Student: Which surface of the target, a bacterial SCP2 sterol-binding domain-containing protein, does this 93-residue minibinder cover?

The target is: MTTCIYPMPEWLEESKKLYDSTFEKKLKKISGHYAYQIKAEPAWGIDKDLFQCAIMDVGKLIELKFYTEEEAQKDADFIMAASAPVWKNILTKADKFVAAFMARRIKLGKGNPVKALALGPYAGTMVESLTQVELVFPDDLSPEELEKFKVSFAEYREKAGV

The starting binder is: GARRRRYRLRFTFEDGGQEIEIEVDYDEEEEDNFDVVRKIARKFKRKGVSFSQFFRILIRYLKKVTGDEDFEESDDFEDLEEELRRAFDRVDA

Co-folded model of the target and the binder:
């Protein structure tokens, strides 16, 4: 099992590679451009907001990568925003997406909130598709590991322009 | 851009042999996603509509606007029902 440090791009790259027909079948009714906004968490090396975007076409995962804020605002059908710790709780199944959404722990920055409810029944499958790798979170790293991660992630963000 | 959106939802259905119409307007700037859901639930509840009927009508609407006829077969459908029931139970009629 591949180990990735949230939210390094390798997480998204490996998740896309592991996205198989099991997920396609369960998500066959899902099409659209979905943005998950990770709000800045400086202690975790996330010094400004980050936009994780998925393009889905009849359950097929066409694209899974980070966008700029401008690209996400332009292209996404939905933008769902939360802090990095909130996303960690969802990705580790300590919290459920629908519960977090209804309790305002996740806020809808773009899109029709009533239509966004239709995503709720599929949220667990979407989370599972992003956790076929082993995720390690920055708040669980040793100080030395965290500093190395911060440097690597900052270099990625500068090079990618995100 | 079009960052501020106004939405209008209209639900027409029969309950107890009577045709009921519920219209919900909301402003993206003034209300977040939970205020809108609670607002919808409140309007249904004030018409004397049970949770079971509210849930059925809302799911029917969601199926229509998404084209997803297999909505109830998804793995987390019960999570949606549970959260909507909590919202419905908490609103004042």
């Amino acid at each position: 099992m591949t180990t990735c440090i949230y939210p390094m791009p390798e997480w998204l790259e490996e998740s896309k590679k592991l996205y198989d027909s099991t997920f396609e079948k369960k998500l066959k009714k899902i099409s659209g451009h979905y943005a998950y906004q990770i709000k800045a968490e400086p202690a975790w090396g996330i010094d400004k907001d980050l936009f994780q975007c998925a393009i889905m076409d009849v359950g097929k995962l066409i694209e899974l990568k980070f966008y700029t804020e401008e690209e996400a605002q332009k292209d996404a059908d939905f933008i769902m925003a939360a802090s990095a710790p909130v996303w960690k709780n969802i990705l580790t199944k300590a919290d459920k997406f629908v519960a977090a959404f209804m309790a305002r722990r996740i806020k809808l920055g773009k899109g029709n909130p009533v239509k966004a409810l239709a995503l709720g029944p599929y949220a667990g499958t979407m989370v599972e598709s992003l956790t076929q790798v082993e995720l390690v979170f920055p708040d669980d790293l040793s100080p030395e590991e965290l500093e190395k991660f911060k440097v690597s992630f900052a270099e990625y963000r500068e090079k990618a322009g995100v | 851009g079009a960052r501020r959106r106004r939405y209008r939802l209209r639900f027409t259905f029969e309950d107890g042999g009577q045709e009921i119409e519920i219209e919900v307007d909301y402003d993206e700037e003034e209300e977040d996603n939970f205020d809108v859901v609670r607002k919808i639930a409140r309007k249904f509840k004030r018409k004397g509509v049970s949770f079971s009927q509210f849930f059925r009508i809302l799911i029917r609407y969601l199926k229509k606007v998404t084209g997803d006829e297999d909505f109830e077969e998804s793995d987390d459908f019960e999570d949606l029902e549970e959260e909507l029931r909590r919202a419905f139970d908490r609103v004042d009629a």

Tutor: A mostly helical, nonpolar patch that includes target Phe101, Met102, Pro113, Val114, Leu117, Ala118, Pro121 and Tyr122, with lysines and Arg104 around it. All structures and outcomes here are computed, not measured.

Student: Each step mutates the best design so far, the template. What do L9I and E83D do?

Tutor: They bring a large predicted loss. Binder Leu9 rests on target Val114, while Glu83 in the third helix lies against target Val98, Ala99 and Met102. The shorter aspartate may not reach, but the mutant cannot be placed reliably, so neither mutation can be singled out.

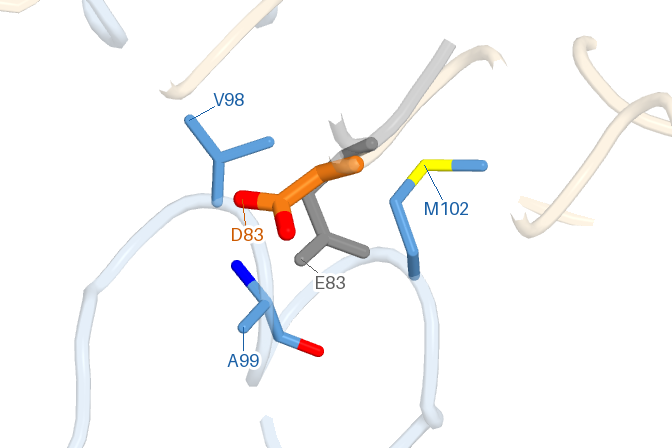
E83D beside target Val98, Ala99 and Met102, with the old side chain gray, the new one orange and target residues blue. Here and below, any dashes link polar atoms that lie close in one sampled model; the description keeps to bonds found in a majority of the models.

Student: What about N33L, in the first helix?

Tutor: It is predicted to strengthen binding and enters the template. Asn33 hydrogen-bonds to the backbone of target Phe101 and Leu108. Leucine gives up those bonds and nestles among target Phe101, Met102, Pro113 and Leu117, suggesting that nonpolar packing is worth more in these greasy surroundings.

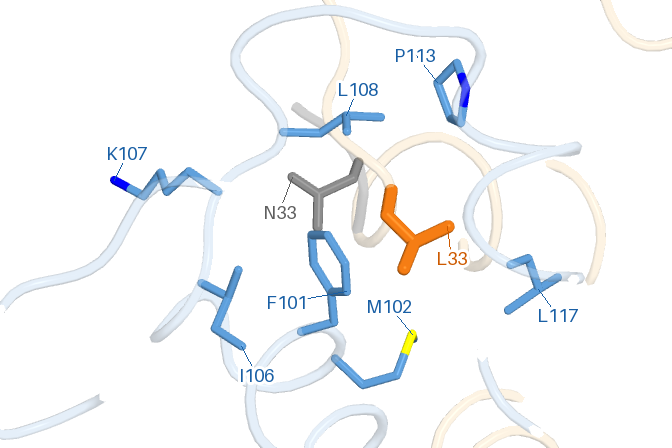
N33L among target Phe101, Met102, Leu108, Pro113 and Leu117.

Student: And D76Q, in the loop before the third helix?

Tutor: The modelled interaction gets weaker. Glutamine retains the backbone hydrogen bond with target Pro121 and reaches Val98, but loses aspartate's bond to the backbone of target Gly124. A short carboxylate probably suits that stretch of backbone better.

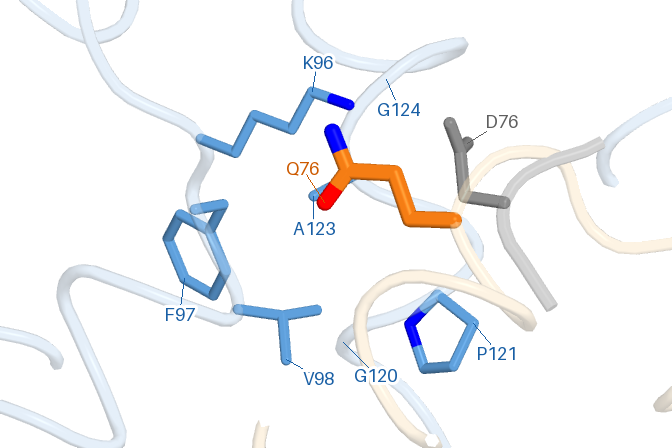
D76Q near target Val98, Pro121 and Gly124.

Student: How do L33Y, D75Q and D76Y fare together?

Tutor: They give a predicted loss. Binder Tyr33 and Tyr76 hydrogen-bond to the target backbone at Pro113 and Leu117, respectively. However, position 75 loses its salt bridge to target Lys26, the binder shifts, and its Tyr26 no longer bonds to target Asn112. The rings may be too bulky for the original seating.

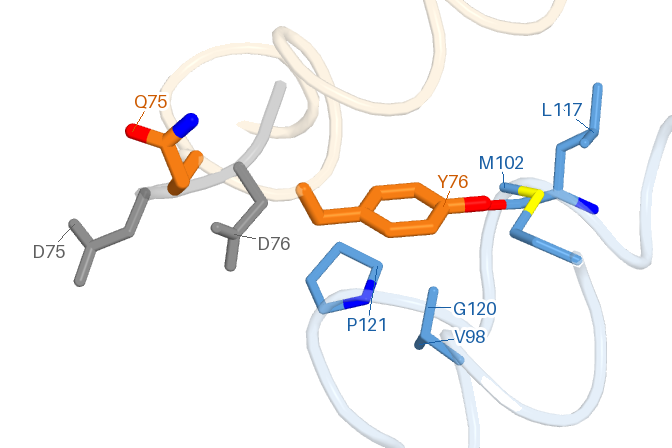
D76Y and D75Q, with the old binder laid onto the new pose, near target Val98, Leu117 and Pro121.

Student: What follows from D32N, V37L and D76E?

Tutor: Binding is predicted to weaken greatly. In the template, Asp32 bonds to the backbone of target Leu108, Val37 meets target Met102 and Leu117, and Asp76 holds target Pro121 and Gly124. Each mutation looks conservative, yet together they yield no dependable arrangement, leaving the cause open.

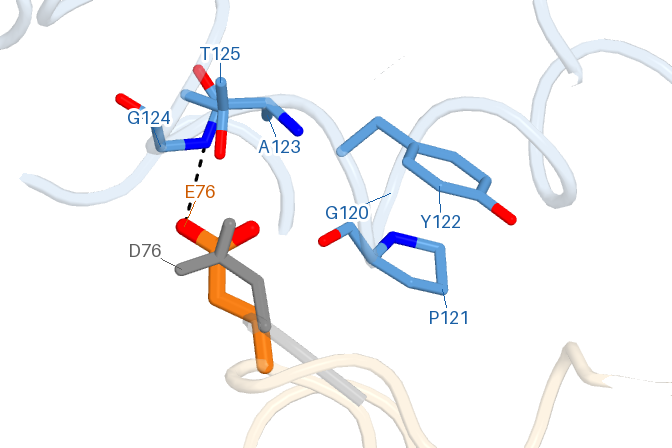
D76E beside target Pro121, Gly124 and Thr125.

Student: And Y26E, F71L and F77N?

Tutor: The predicted loss is large. Binder Tyr26, on the second strand, bonds to target Asn112 and covers Pro113 and Val114, whereas glutamate makes no lasting contact. Leu71 falls short of target Ala118, and Asn77 only grazes target Pro121. Removing these rings plausibly costs nonpolar packing, though their shares are unknown.

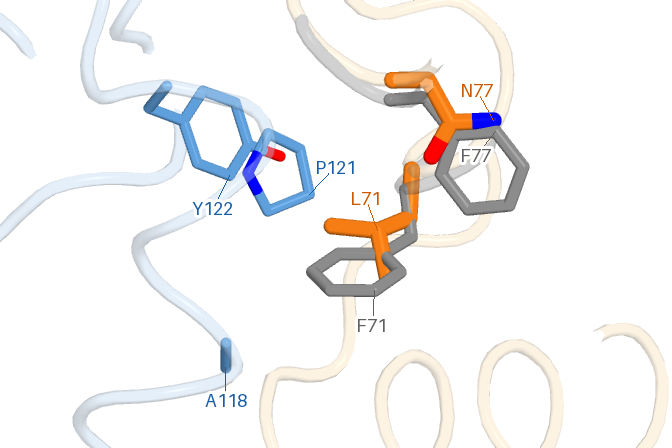
F71L and F77N with target Ala118, Pro121 and Tyr122.

Student: What does F71W do alone?

Tutor: Predicted binding stays about level, so the template keeps Phe71. Tryptophan covers the same target Ala118, Pro121 and Tyr122 and adds a hydrogen bond to the Ala118 backbone. Losses nearby, including binder Asp75's salt bridge to target Lys26, may offset that.

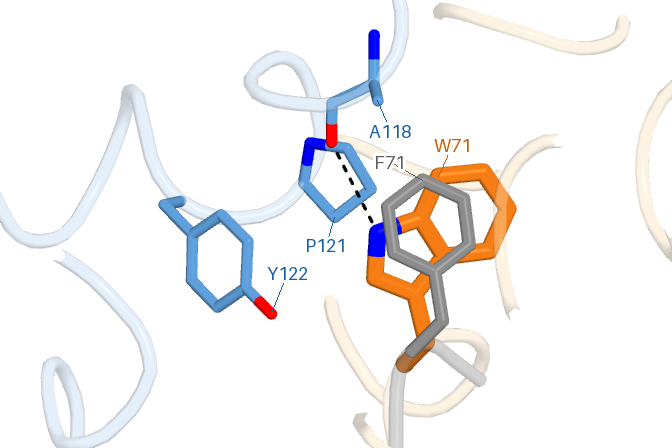
F71W against target Ala118, Pro121 and Tyr122.

Student: How about V37I with D70W?

Tutor: The pair is predicted to weaken binding. Ile37 keeps target Met102 but, despite being larger than valine, loses Leu117. Binder Asp70 only skims the target from its loop, and tryptophan finds no stable partner there.

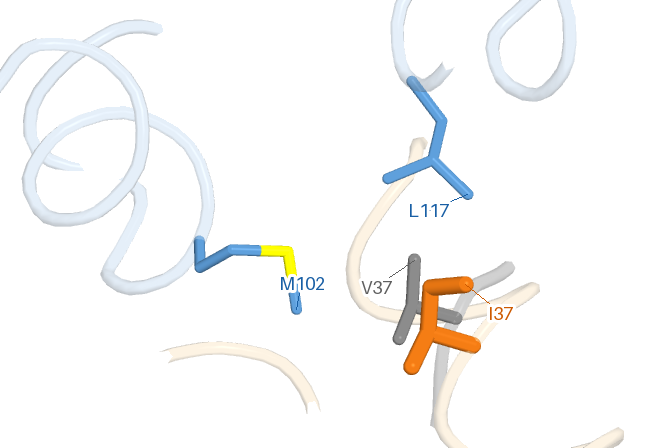
V37I beside target Met102 and Leu117.

Student: What happens with F71Y, D75P and L80F?

Tutor: The modelled interaction gets stronger, and all three join the template. In the third helix, Phe80 keeps leucine's contacts with target Leu117 and Pro121 and extends to Val98 and Gly120. Pro75 trades a salt bridge for packing against target Lys26, Tyr122 and Thr125. Tyr71 bonds to the backbone of target Ala118, and binder Asp76 now bonds to target Thr125 too. The whole region seems to fit more closely, but no single mutation can take the credit.

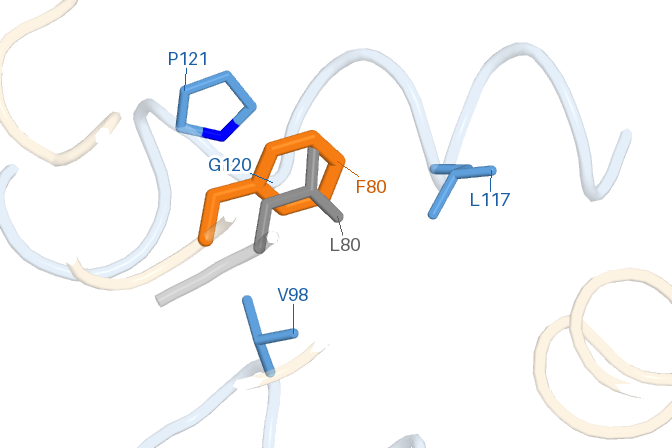
L80F among target Val98, Leu117, Gly120 and Pro121.

Student: And Y26F, D76V and F80Y?

Tutor: They are predicted to weaken binding sharply. Phe26 still packs but lacks the hydroxyl for bonding to target Asn112. Val76 touches target Pro121 while losing the hydrogen bonds to Pro121, Gly124 and Thr125. Tyr80 adds a bond to the backbone of target Leu117, apparently too little to compensate.

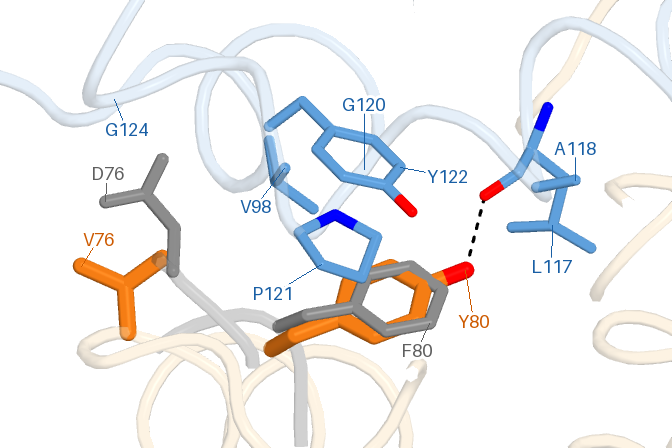
F80Y and D76V near target Val98, Leu117, Pro121 and Gly124.

Student: What about E28Q and V36I?

Tutor: The modelled interaction hardly changes, and the template stands. Binder Glu28, in a loop, bonds to target Asn112; glutamine bonds to the backbone of neighbouring Gly111 instead, perhaps an even trade. Ile36 leans on target Pro113 just as valine does.

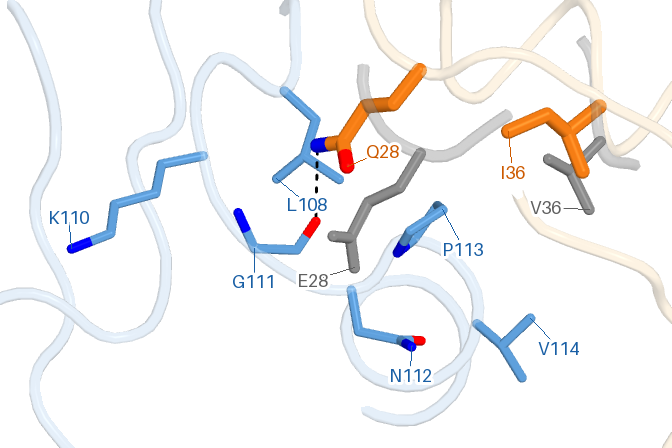
E28Q and V36I beside target Gly111, Asn112 and Pro113.

Student: How does the step with V65E, S74A and L84I turn out?

Tutor: There is no clear predicted gain or loss, so none is kept. Ala74 preserves serine's packing against target Pro121 and Tyr122. Glu65 merely brushes target Lys115, and either side chain at binder position 84 scarcely reaches target Met102 and Leu117.

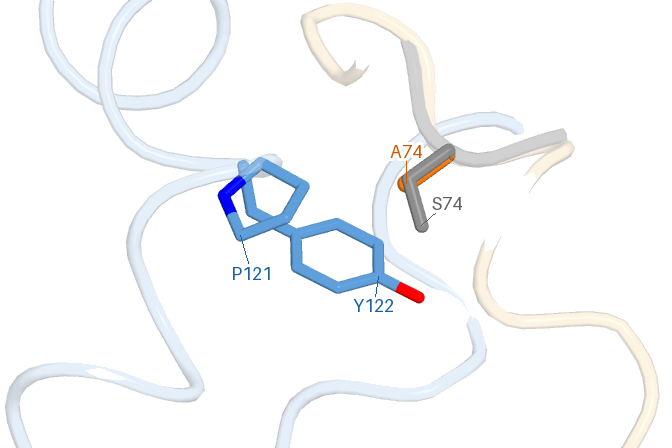
S74A with target Pro121 and Tyr122.

Student: And V36P?

Tutor: It is a predicted loss. Proline still touches target Pro113, but binder Phe34 loses target Arg104 and binder Tyr26 loses target Val114, although other contacts form. Proline lacks the backbone NH that valine and isoleucine offer, so it may distort the first helix.

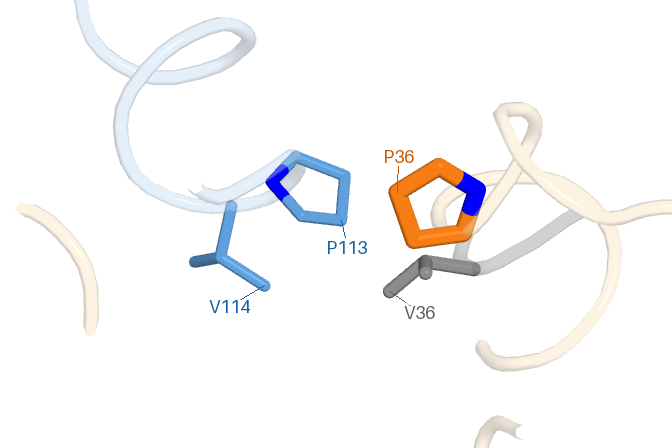
V36P near target Pro113 and Val114.

Student: What do A41I and T66V do?

Tutor: They bring a predicted gain and enter the template. In the second helix, Thr66 only grazes target Ala118, whereas nonpolar valine settles against it, and binder Val65 now meets target Lys115 and Ala118. Position 41 has no lasting target contact before or after, but could act within the binder, so the credit stays with the pair.

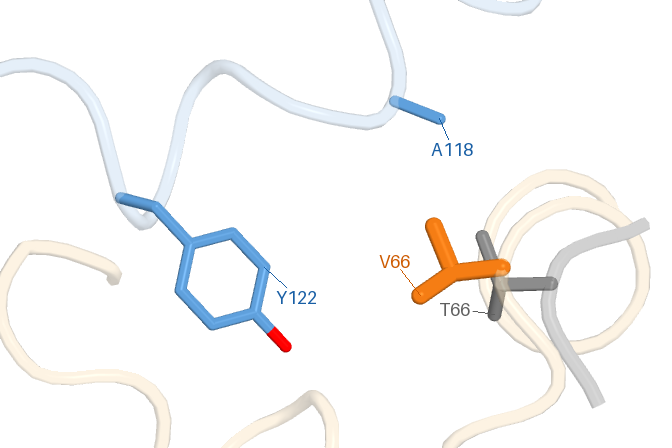
T66V beside target Ala118 and Tyr122.

Student: How about E28F, V37F and D76S?

Tutor: The modelled interaction gets weaker, leaving the template as it is. Phe28 keeps its packing but loses the bond to the backbone of target Asn112. Ser76 still bonds to target Pro121 and Gly124, but not Thr125. Phe37 meets target Met102 and Leu117 as valine does, while binder Leu33 loses target Ala116 and Leu117, possibly through crowding.

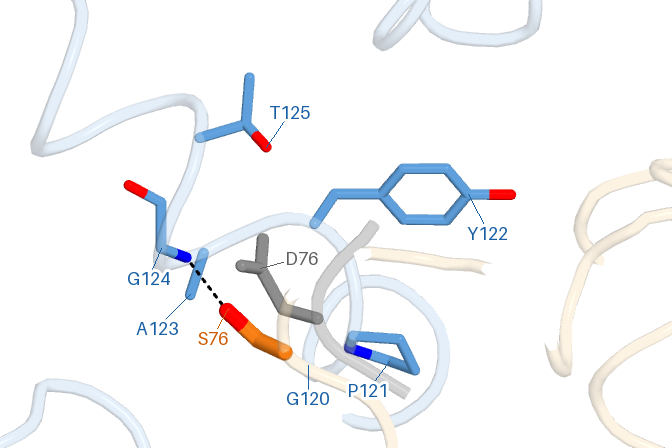
D76S beside target Pro121, Gly124 and Thr125.

Student: Which design is best overall?

Tutor: The one carrying N33L, A41I, T66V, F71Y, D75P and L80F, a large predicted gain over the start with a confidently modelled interface.

Its sequence is: GARRRRYRLRFTFEDGGQEIEIEVDYDEEEEDLFDVVRKIIRKFKRKGVSFSQFFRILIRYLKKVVGDEDYEESPDFEDFEEELRRAFDRVDA

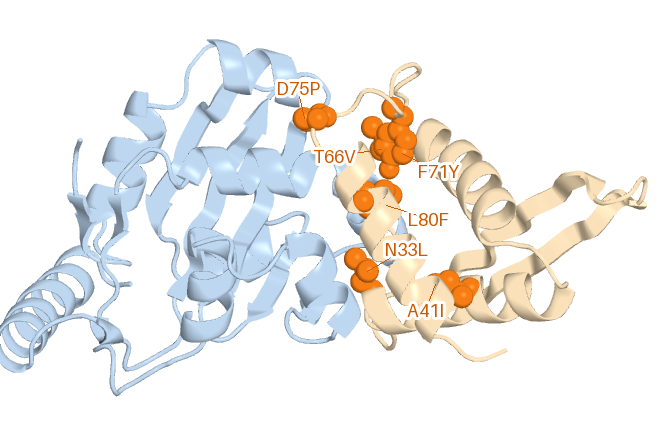
The whole final complex, with the target pale blue, the binder pale orange and side chains that differ from the start as orange spheres.

Student: So what does this target want from a binder?

Tutor: The predictions favor well-fitted nonpolar side chains over its helices: Leu33 and Val37 around target Phe101, Met102 and Leu117, Val66 on target Ala118, rings at 71 and 80 against target Pro121, and Pro75 by target Tyr122. Of the retained mutations, only N33L shows its benefit alone. They also favor keeping particular hydrogen bonds, from binder Tyr26 to target Asn112 and from binder Asp76 to target Pro121, Gly124 and Thr125.

They argue against proline at binder position 36, replacing Tyr26, or enlarging Val37, though the latter two appear only alongside other mutations. Most consistently, they disfavor replacing Asp76: every step that does so, alone or in combination, is a predicted loss.